Student: The target is a Trm112 family protein from a Nitrosopumilales archaeon, possibly just one domain of it, and the binder is an antibody Fv.

Target: MRRSMLDILACPIDKYYPLELIEIDTAEDKIIKENVIKEGILFCSQCSRFYPIIEEIPVMLPDELRDKEKDIQFLQKWQEKIPSKIIKNGNPWHL

Starting binder: VH: QVQLVESGGGLIQPGGSLRLSCAASGFTFRDYWMSWVRQAPGKGLEWVSVIDLQGITYYADSVKGRFTISRDNSKNTLYLQMNSLRAEDTAVYYCARFDEDVMAFAYWGQGTLVTVSS VL: QSALTQPPSASGSPGQSVTISCTGTSSDPVIPKYLSWYQQHPGKAPKLMIYEASKRPSGVPDRFSGSKSGNTASLTVSGLQAEDEADYYCSSFDRGIFGWVFGGGTKLTVL

Predicted starting complex, target first:
């Protein structure tokens, strides 16, 4: 995901803008010569929902389409880089 | 070479249904938001719908509840299912790729004509 | 109705400069930073000419330039040529509808 997408993305649940970006793994795209977020989180401060960015793709889904097992595994994998407000209190689930 | 090729347009009566297809090639289709944009004869461009990387869909108010955008990433194909067609839906329908690096529709197909008439 | 207002027509002689305006409403949802301009010749698909209000894609001549000030964007075509005769559309993302809006279009005539 490019950081410029923050200017158009809103929480899919409550339409809150702007979302907070937590960068976990960022790399230069050698073709376009720009930095992209490979792994990260988009966080809605209004509803406390988090949306993983996995392999450059933000998982901007409503709760009923989310995969709880994959989301928990993502939180466990990156726990040391994720703020406690998400790890302990994030929606739709947390550690 | 990026290519977008629309098909499925034609003449249909009001209240009818059509399904448009857009065959994509020359890029990694699953990595892009895809959109339909239409143009009534002699009129301007009107955004119709967009589908994101996860398959979440957004629509113009004029088509909500009647049109359904979808994608099949295994076939590199974008679709528009159009139901309850009206005369005002008469237009050339363009498939367009949204590019994050320019925050705009960087590539367009040549369009397919839909005519809704008795 | 479009939330982006363009003049319906513009004209100039070969070698002159022509500027086409695109004015947003006072509506908060339009994002002028990501305003784009498209050129459309008759019977052809639109072509992206300007992105991010003022940047040119690769392959677009530098005689096409874009600018913005406040709620108005401008496309300037300098050194006007016969092939520049086309319809020009501005477009931006509209947060209020979560979608794109297009200006009504400007028919540019080369005299």
């Amino acid at each position: 995901m490019r950081r410029s997408m923050l200017d158009i993305l809103a929480c899919p649940i409550d339409k809150y803008y702007p979302l907070e970006l937590i960068e976990i793994d960022t790399a230069e795209d050698k073709i376009i010569k720009e930095n992209v977020i490979k792994e990260g989180i988009l966080f809605c401060s209004q509803c406390s929902r988090f949306y993983p960015i996995i392999e450059e793709i933000p998982v901007m889904l409503p709760d009923e389409l989310r995969d709880k097992e994959k989301d928990i595994q993502f939180l466990q994998k990156w726990q040391e880089k994720i703020p406690s407000k998400i790890i302990k209190n994030g929606n739709p689930w947390h550690l | 070479q990026v290519q977008l090729v629309e098909s499925g347009g034609g003449l249909i009566q009001p209240g009818g249904s059509l399904r448009l297809s857009c065959a994509a090639s020359g890029f990694t289709f699953r990595d892009y938001w895809m959109s339909w944009v239409r143009q009534a004869p002699g009129k301007g461009l009107e955004w119709v719908s967009v589908i994101d990387l996860q398959g979440i869909t957004y629509y113009a108010d004029s088509v909500k509840g009647r049109f359904t955008i979808s994608r099949d990433n295994s076939k590199n194909t974008l679709y528009l299912q159009m139901n309850s067609l009206r005369a005002e839906d008469t237009a050339v329908y363009y498939c367009a790729r949204f590019d994050e690096d320019v925050m705009a529709f960087a590539y367009w197909g040549q369009g397919t004509l839909v005519t809704v008439s008795s | 109705q479009s939330a982006l207002t363009q003049p319906p027509s513009a004209s100039g002689s070969p070698g002159q400069s022509v500027t086409i305006s695109c004015t947003g409403t006072s509506s908060d949802p339009v994002i002028p930073k990501y305003l784009s301009w498209y050129q459309q010749h008759p019977g052809k698909a639109p072509k992206l000419m300007i992105y991010e209000a003022s940047k040119r894609p690769s392959g677009v001549p530098d005689r096409f330039s874009g600018s913005k000030s406040g709620n108005t964007a401008s496309l300037t075509v300098s050194g006007l040529q016969a092939e520049d005769e086309a319809d020009y559309y501005c477009s931006s993302f509209d947060r209020g509808i979560f979608g794109w809006v297009f200006g009504g279009g400007t028919k540019l005539t080369v005299l």

Where is the site?

Tutor: It spans the target's N-terminal stretch from Met1 to Tyr17, Ile32, and a largely hydrophobic segment from Ile57 to Leu65. Binder residues carry HC or LC for heavy or light chain, numbered sequentially along each; unmarked residues are the target's. All structures and binding outcomes here are predictions from modeled interfaces, not measurements.

Student: Take LC I31R/Y34R/F98Y. LC Tyr34 rests against Ser4 and Asp7 and hydrogen-bonds to the latter, while LC Ile31 grazes Asp7 and LC Phe98 grazes Ile8. Is this candidate expected to bind worse than its parent, the best design so far?

Tutor: Yes, far worse, with no reliable pose. Arginines might seem to suit Asp7, but two beside LC Lys33 may concentrate too much positive charge.

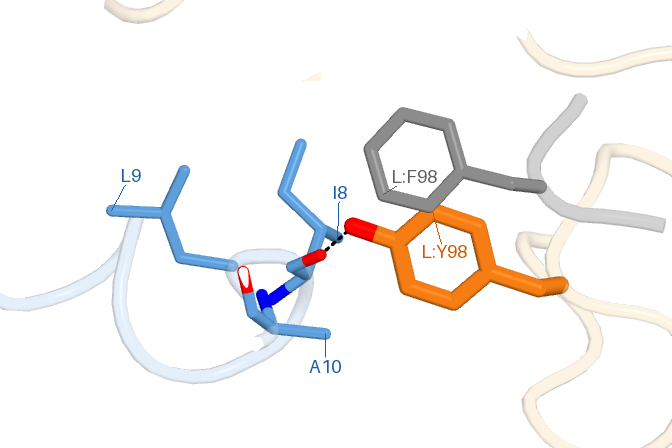
LC F98Y is shown near Ile8, Leu9 and Ala10, with the old side chain gray, the new one orange and target residues blue. Only one of the repeated predictions is pictured each time, with dashes for its possible hydrogen bonds; the text goes by what most predictions agree on, which may be fewer bonds.

Student: In HC Q54F/LC Y34N, HC Gln54 starts against Val59 and Leu61, and LC Tyr34 against Ser4 and Asp7. Does the modeled grip tighten?

Tutor: Seemingly yes, and this becomes the parent. HC Phe54 reaches Ile57 as well, while LC Asn34 keeps a hydrogen bond to Asp7. Arg2 gains backbone hydrogen bonds from the HC CDR3 loop and a salt bridge with LC Glu52. An aromatic ring plausibly suits that hydrophobic patch better than an amide, though the changes share the credit.

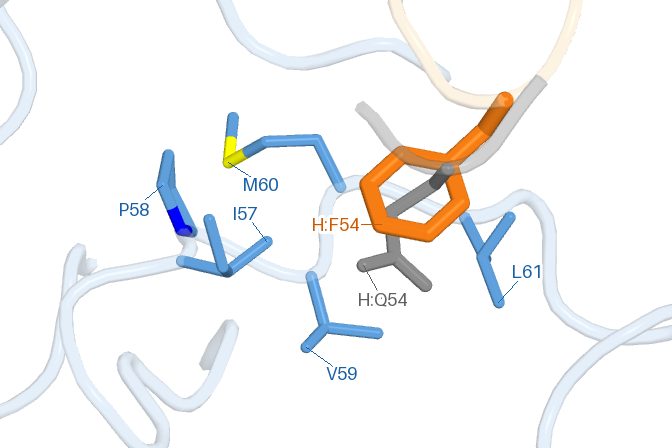
HC Q54F is shown beside the target segment from Ile57 to Leu61.

Student: Rank LC V30F/K33R/F93I against the parent. LC Val30 has no steady contact, LC Lys33 forms a salt bridge with Asp7, and LC Phe93 lies against Asp7 and Ile8.

Tutor: The parent is predicted to bind far more strongly; the candidate finds no dependable pose. The positive charge survives, so shape may be at fault, perhaps the missing ring beside Ile8.

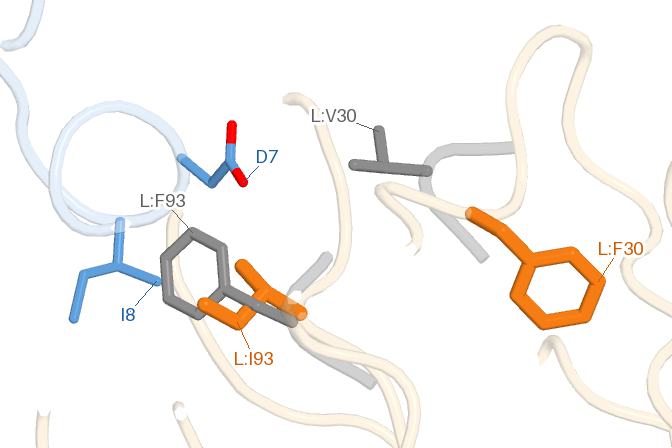
LC F93I/V30F is laid onto the parent's pose near Asp7 and Ile8.

Student: Is HC G55A/LC R95K predicted to bind more strongly? HC Gly55 makes no lasting contact. LC Arg95 touches Tyr17 and holds Asp7 by a salt bridge and a hydrogen bond to its backbone.

Tutor: Yes, it appears stronger, and both changes carry forward. LC Lys95 keeps the salt bridge and adds a backbone hydrogen bond with Tyr17. HC Ala55 has no steady contact, but HC Ile56 now meets Pro12 and HC Tyr58 meets Lys15, so the loop may settle more favorably.

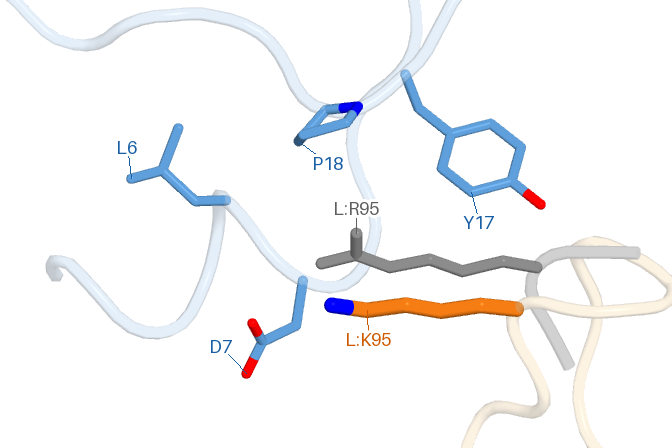
LC R95K is shown with Leu6, Asp7, Tyr17 and Pro18.

Student: LC E52D/W100V alters the salt bridge partner of Arg2 and a ring lying against Ile8. Should we expect worse binding?

Tutor: Yes, far worse, and no trustworthy pose emerges. Aspartate may be too short to reach Arg2, and valine may leave a gap beside Ile8.

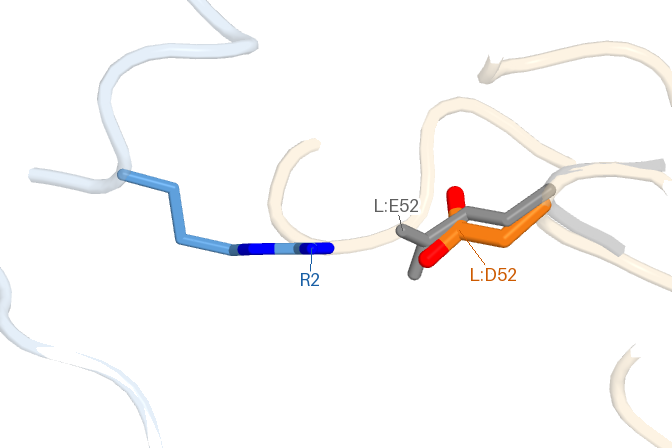
LC E52D is laid onto the parent's pose beside Arg2.

Student: Consider HC E100W/LC N34Y. HC Glu100 contacts Arg2 and Met5, hydrogen-bonding with Arg2 through both backbone and side chain. LC Asn34 only brushes Ser4 and Asp7. Is the predicted hold tighter?

Tutor: Seemingly not; it loosens greatly, leaving no clear pose. The starting design accommodates LC Tyr34, so suspicion falls more on the tryptophan, which replaces an acid beside Arg2 with bulk.

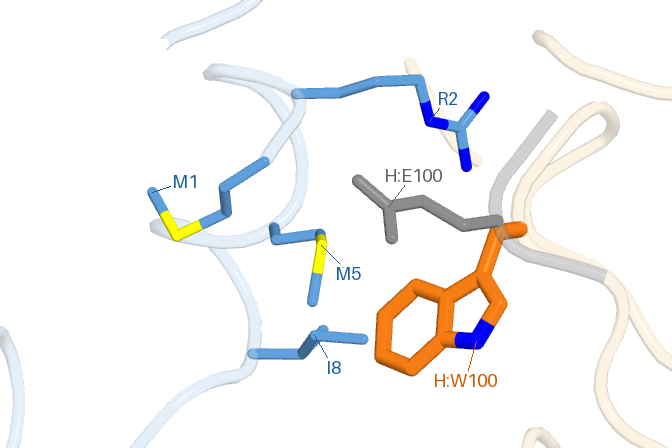
HC E100W is shown with Met1, Arg2, Met5 and Ile8.

Student: How does HC F54Y with LC K95E/F98I rank? HC Phe54 covers Ile57, Val59 and Leu61, LC Lys95 engages Asp7 and Tyr17, and LC Phe98 now spans Ile8, Leu9, Ala10 and Tyr17.

Tutor: The parent is much stronger in the prediction. HC Tyr54 hydrogen-bonds to the Pro58 backbone but leaves Ile57. LC Glu95 keeps only Tyr17, and LC Ile98 only Ala10 and Tyr17. Facing Asp7 with a like charge is a plausible cost, alongside the reduced packing.

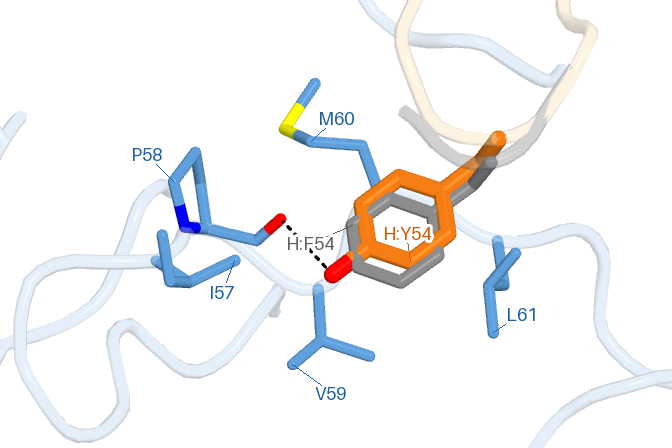
HC F54Y is shown with Ile57, Pro58, Val59, Met60 and Leu61.

Student: HC F54P/M103L with LC W100E replaces that same HC ring, a methionine against Ser4, Met5 and Ile8, and the tryptophan on Ile8. Is stronger binding predicted?

Tutor: No, far weaker, with no convincing pose. Proline may distort its loop, and glutamate puts a charge beside hydrophobic Ile8. The milder leucine change can't be judged separately.

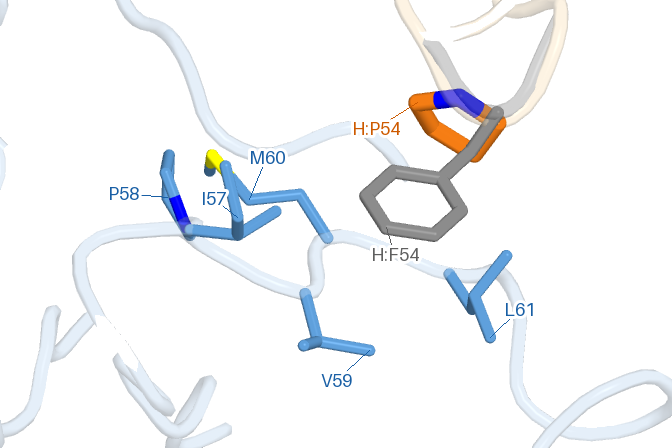
HC F54P is laid onto the parent's pose beside Ile57 through Leu61.

Student: With HC D31L/LC F98M, HC Asp31 has no regular partner, while LC Phe98 covers Ile8 through Ala10 and Tyr17. Will the modeled binding be worse?

Tutor: No, about equal, so the parent stays. HC Leu31 skims Ile57, LC Met98 keeps only Tyr17, and LC Lys95 loses its bonds to Asp7 and Tyr17. The contacts don't explain why those losses cost so little.

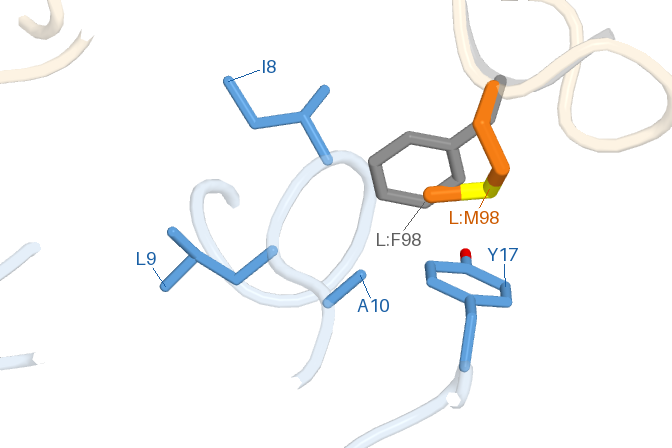
LC F98M is shown with Ile8, Leu9, Ala10 and Tyr17.

Student: In HC D31L/D52E/I56V, neither aspartate has a steady contact, and HC Ile56 rests on Pro12. Does the computed grip tighten?

Tutor: Seemingly yes, by a large margin, making this the parent. HC Val56 meets both Pro12 and Met60, HC Glu52 lightly touches Leu9 and Met60, and HC Leu31 grazes Ile57, although LC Lys95 loses its salt bridge. The loop may fit more closely around Met60, but these modest contacts don't fully explain the gain or single out one change.

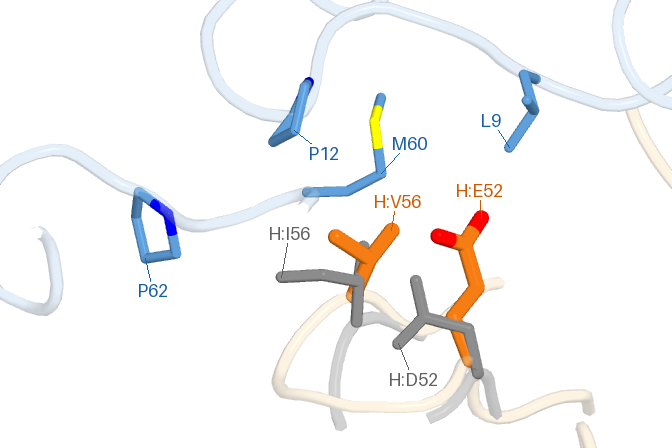
HC I56V/D52E is shown with Leu9, Pro12, Met60 and Pro62.

Student: Rank HC D101W/LC K95R. HC Asp101 touches Ile32 and bonds to Arg2 through its backbone; LC Lys95 lies against Asp7 and Tyr17.

Tutor: The parent is predicted to be far stronger. Yet HC Trp101 keeps those contacts and adds packing on Arg2 and Val36, while LC Arg95 forms a salt bridge with Asp7. Losing an acid near Arg2 may outweigh the added contacts.

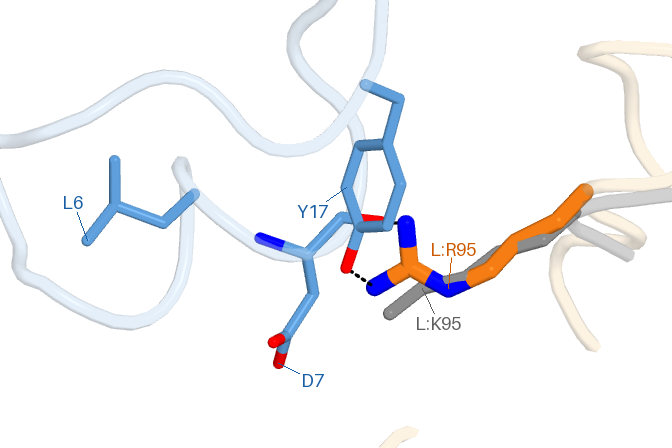
LC K95R is shown with Leu6, Asp7 and Tyr17.

Student: HC E52V/E100L removes one glutamate brushing Leu9 and Met60 and another holding Arg2 and Met5. Is it predicted to bind more strongly?

Tutor: No, far more weakly, without a settled pose. Like tryptophan, leucine at HC 100 cannot supply the side-chain hydrogen bond to Arg2's backbone, a likely contributor.

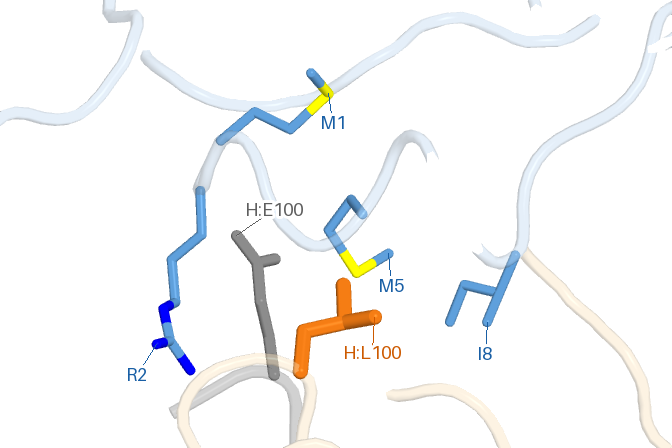
HC E100L is laid onto the parent's pose near Met1, Arg2, Met5 and Ile8.

Student: HC E52S/F54I changes the glutamate near Leu9 and Met60 and the ring on Ile57, Val59 and Leu61. Is it expected to bind worse?

Tutor: Yes, much worse. HC Ser52 has no steady contact, HC Ile54 trades Ile57 for Met60, and HC Val56 leaves Pro12. HC Leu53 picks up Ile57, but the smaller side chains probably fill this surface less well.

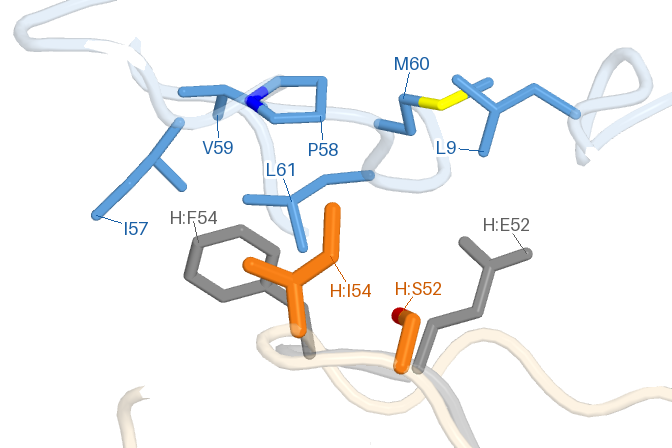
HC F54I/E52S is shown with Leu9 and Ile57 through Leu61.

Student: Does HC Y58V/F98L hold on more tightly in the model? HC Tyr58 leans on Lys15, and HC Phe98 on Ile8.

Tutor: Seemingly not; its grip loosens sharply and the pose is uncertain. Both replacements are hydrophobic, so the rings' size and flat shape may matter, for contact or for supporting the loops.

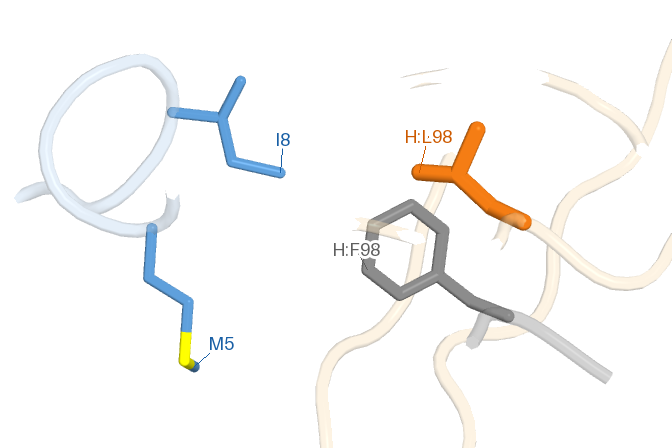
HC F98L is shown with Met5 and Ile8.

Student: Where does HC D101E with LC F93Y/F98S rank? HC Asp101 meets Arg2 and Ile32, LC Phe93 meets Ile8, and LC Phe98 covers Ile8 through Ala10 and Tyr17.

Tutor: The parent binds more strongly in the prediction. HC Glu101 and LC Tyr93 preserve their contacts, but LC Ser98 has no steady partner and LC Trp100 slips off Ile8. Since methionine seems tolerated at LC 98, serine may be too small and polar.

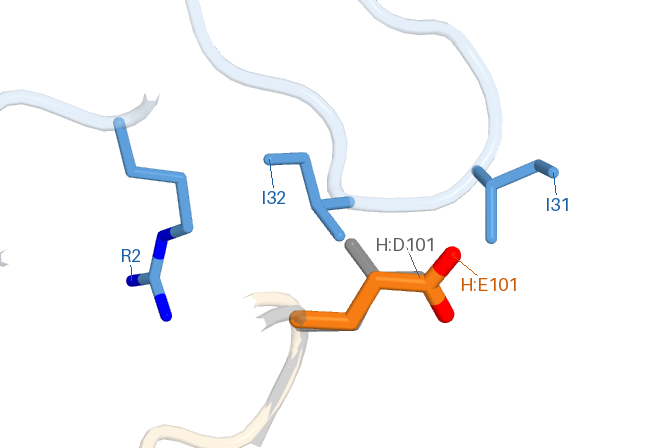
HC D101E is shown with Arg2, Ile31 and Ile32.

Student: Is HC A55G/LC K95R predicted to bind more strongly? HC Ala55 now grazes Pro62 and Leu65, and LC Lys95 contacts Asp7 and Tyr17.

Tutor: No, it appears comparable, and the parent stays. HC Gly55 loses those light contacts, while LC Arg95 adds hydrogen bonds to the Leu6 and Asp7 backbones. Undoing this once helpful pair costs little here, which also points to HC D101W as the earlier candidate's problem.

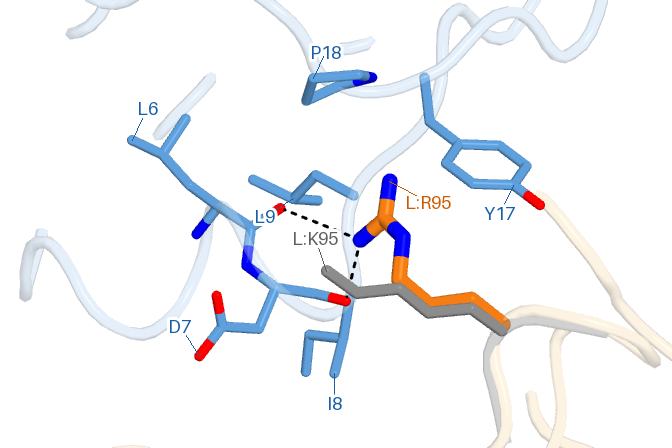
LC K95R is shown with Leu6 through Leu9, Tyr17 and Pro18.

Student: HC E52I/F54N replaces the glutamate by Leu9 and Met60 and the ring over Ile57, Val59 and Leu61. Is predicted binding worse?

Tutor: Yes, far worse. HC Ile52 just brushes Leu9, HC Asn54 has no stable contact, and HC Glu100 loses its hydrogen bonds with Arg2. Uncovering the hydrophobic patch may unsettle the wider interface.

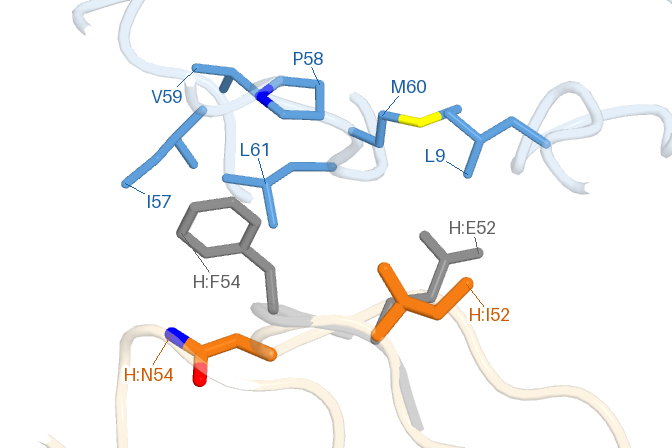
HC F54N/E52I is shown with Leu9 and Ile57 through Leu61.

Student: HC Y58E/F98S replaces the rings on Lys15 and Ile8. Is the computed hold tighter?

Tutor: Seemingly not; it is far looser, with no credible pose. Glutamate could in principle pair with Lys15, but that apparently cannot offset losing both rings.

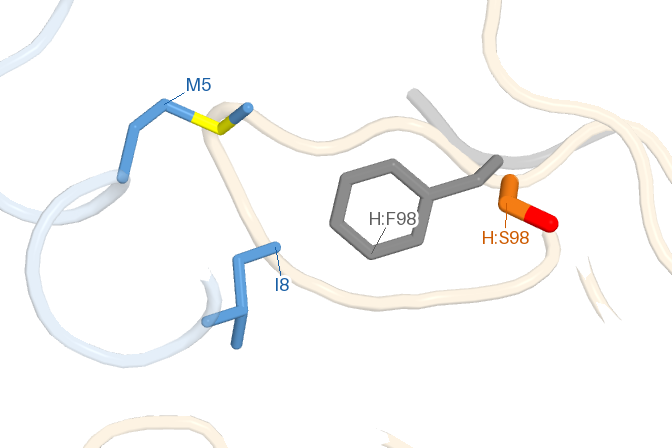
HC F98S is laid onto the parent's pose near Met5 and Ile8.

Student: Which design is best overall?

Tutor: The one carrying HC D31L/D52E/Q54F/G55A/I56V and LC Y34N/R95K. It is predicted to bind far better than the start, with a confidently modeled interface.

Final binder: VH: QVQLVESGGGLIQPGGSLRLSCAASGFTFRLYWMSWVRQAPGKGLEWVSVIELFAVTYYADSVKGRFTISRDNSKNTLYLQMNSLRAEDTAVYYCARFDEDVMAFAYWGQGTLVTVSS VL: QSALTQPPSASGSPGQSVTISCTGTSSDPVIPKNLSWYQQHPGKAPKLMIYEASKRPSGVPDRFSGSKSGNTASLTVSGLQAEDEADYYCSSFDKGIFGWVFGGGTKLTVL

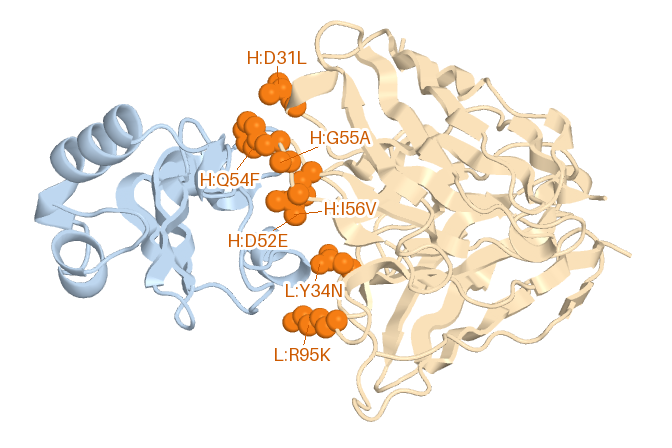
The whole final complex is shown with the target pale blue, the binder pale orange and side chains differing from the start as orange spheres.

Student: What does this target want from a binder?

Tutor: The predictions favor large hydrophobic side chains around Ile8, supplied by HC Trp33, Phe98 and Met103 and LC Phe93, Phe98 and Trp100. They favor HC Phe54 over Ile57, Val59 and Leu61, HC Val56 against Pro12 and Met60 with HC Glu52 nearby, and HC Tyr58 against Lys15. Arg2 suits acidic neighbors at HC 100, HC 101 and LC 52, while Asp7 and Tyr17 accept lysine or arginine at LC 95.

They disfavor trading those rings for small or polar residues, replacing the acids near Arg2 with hydrophobic bulk, and facing Asp7 with an acid. Because the changes come in groups, each single preference remains an inference.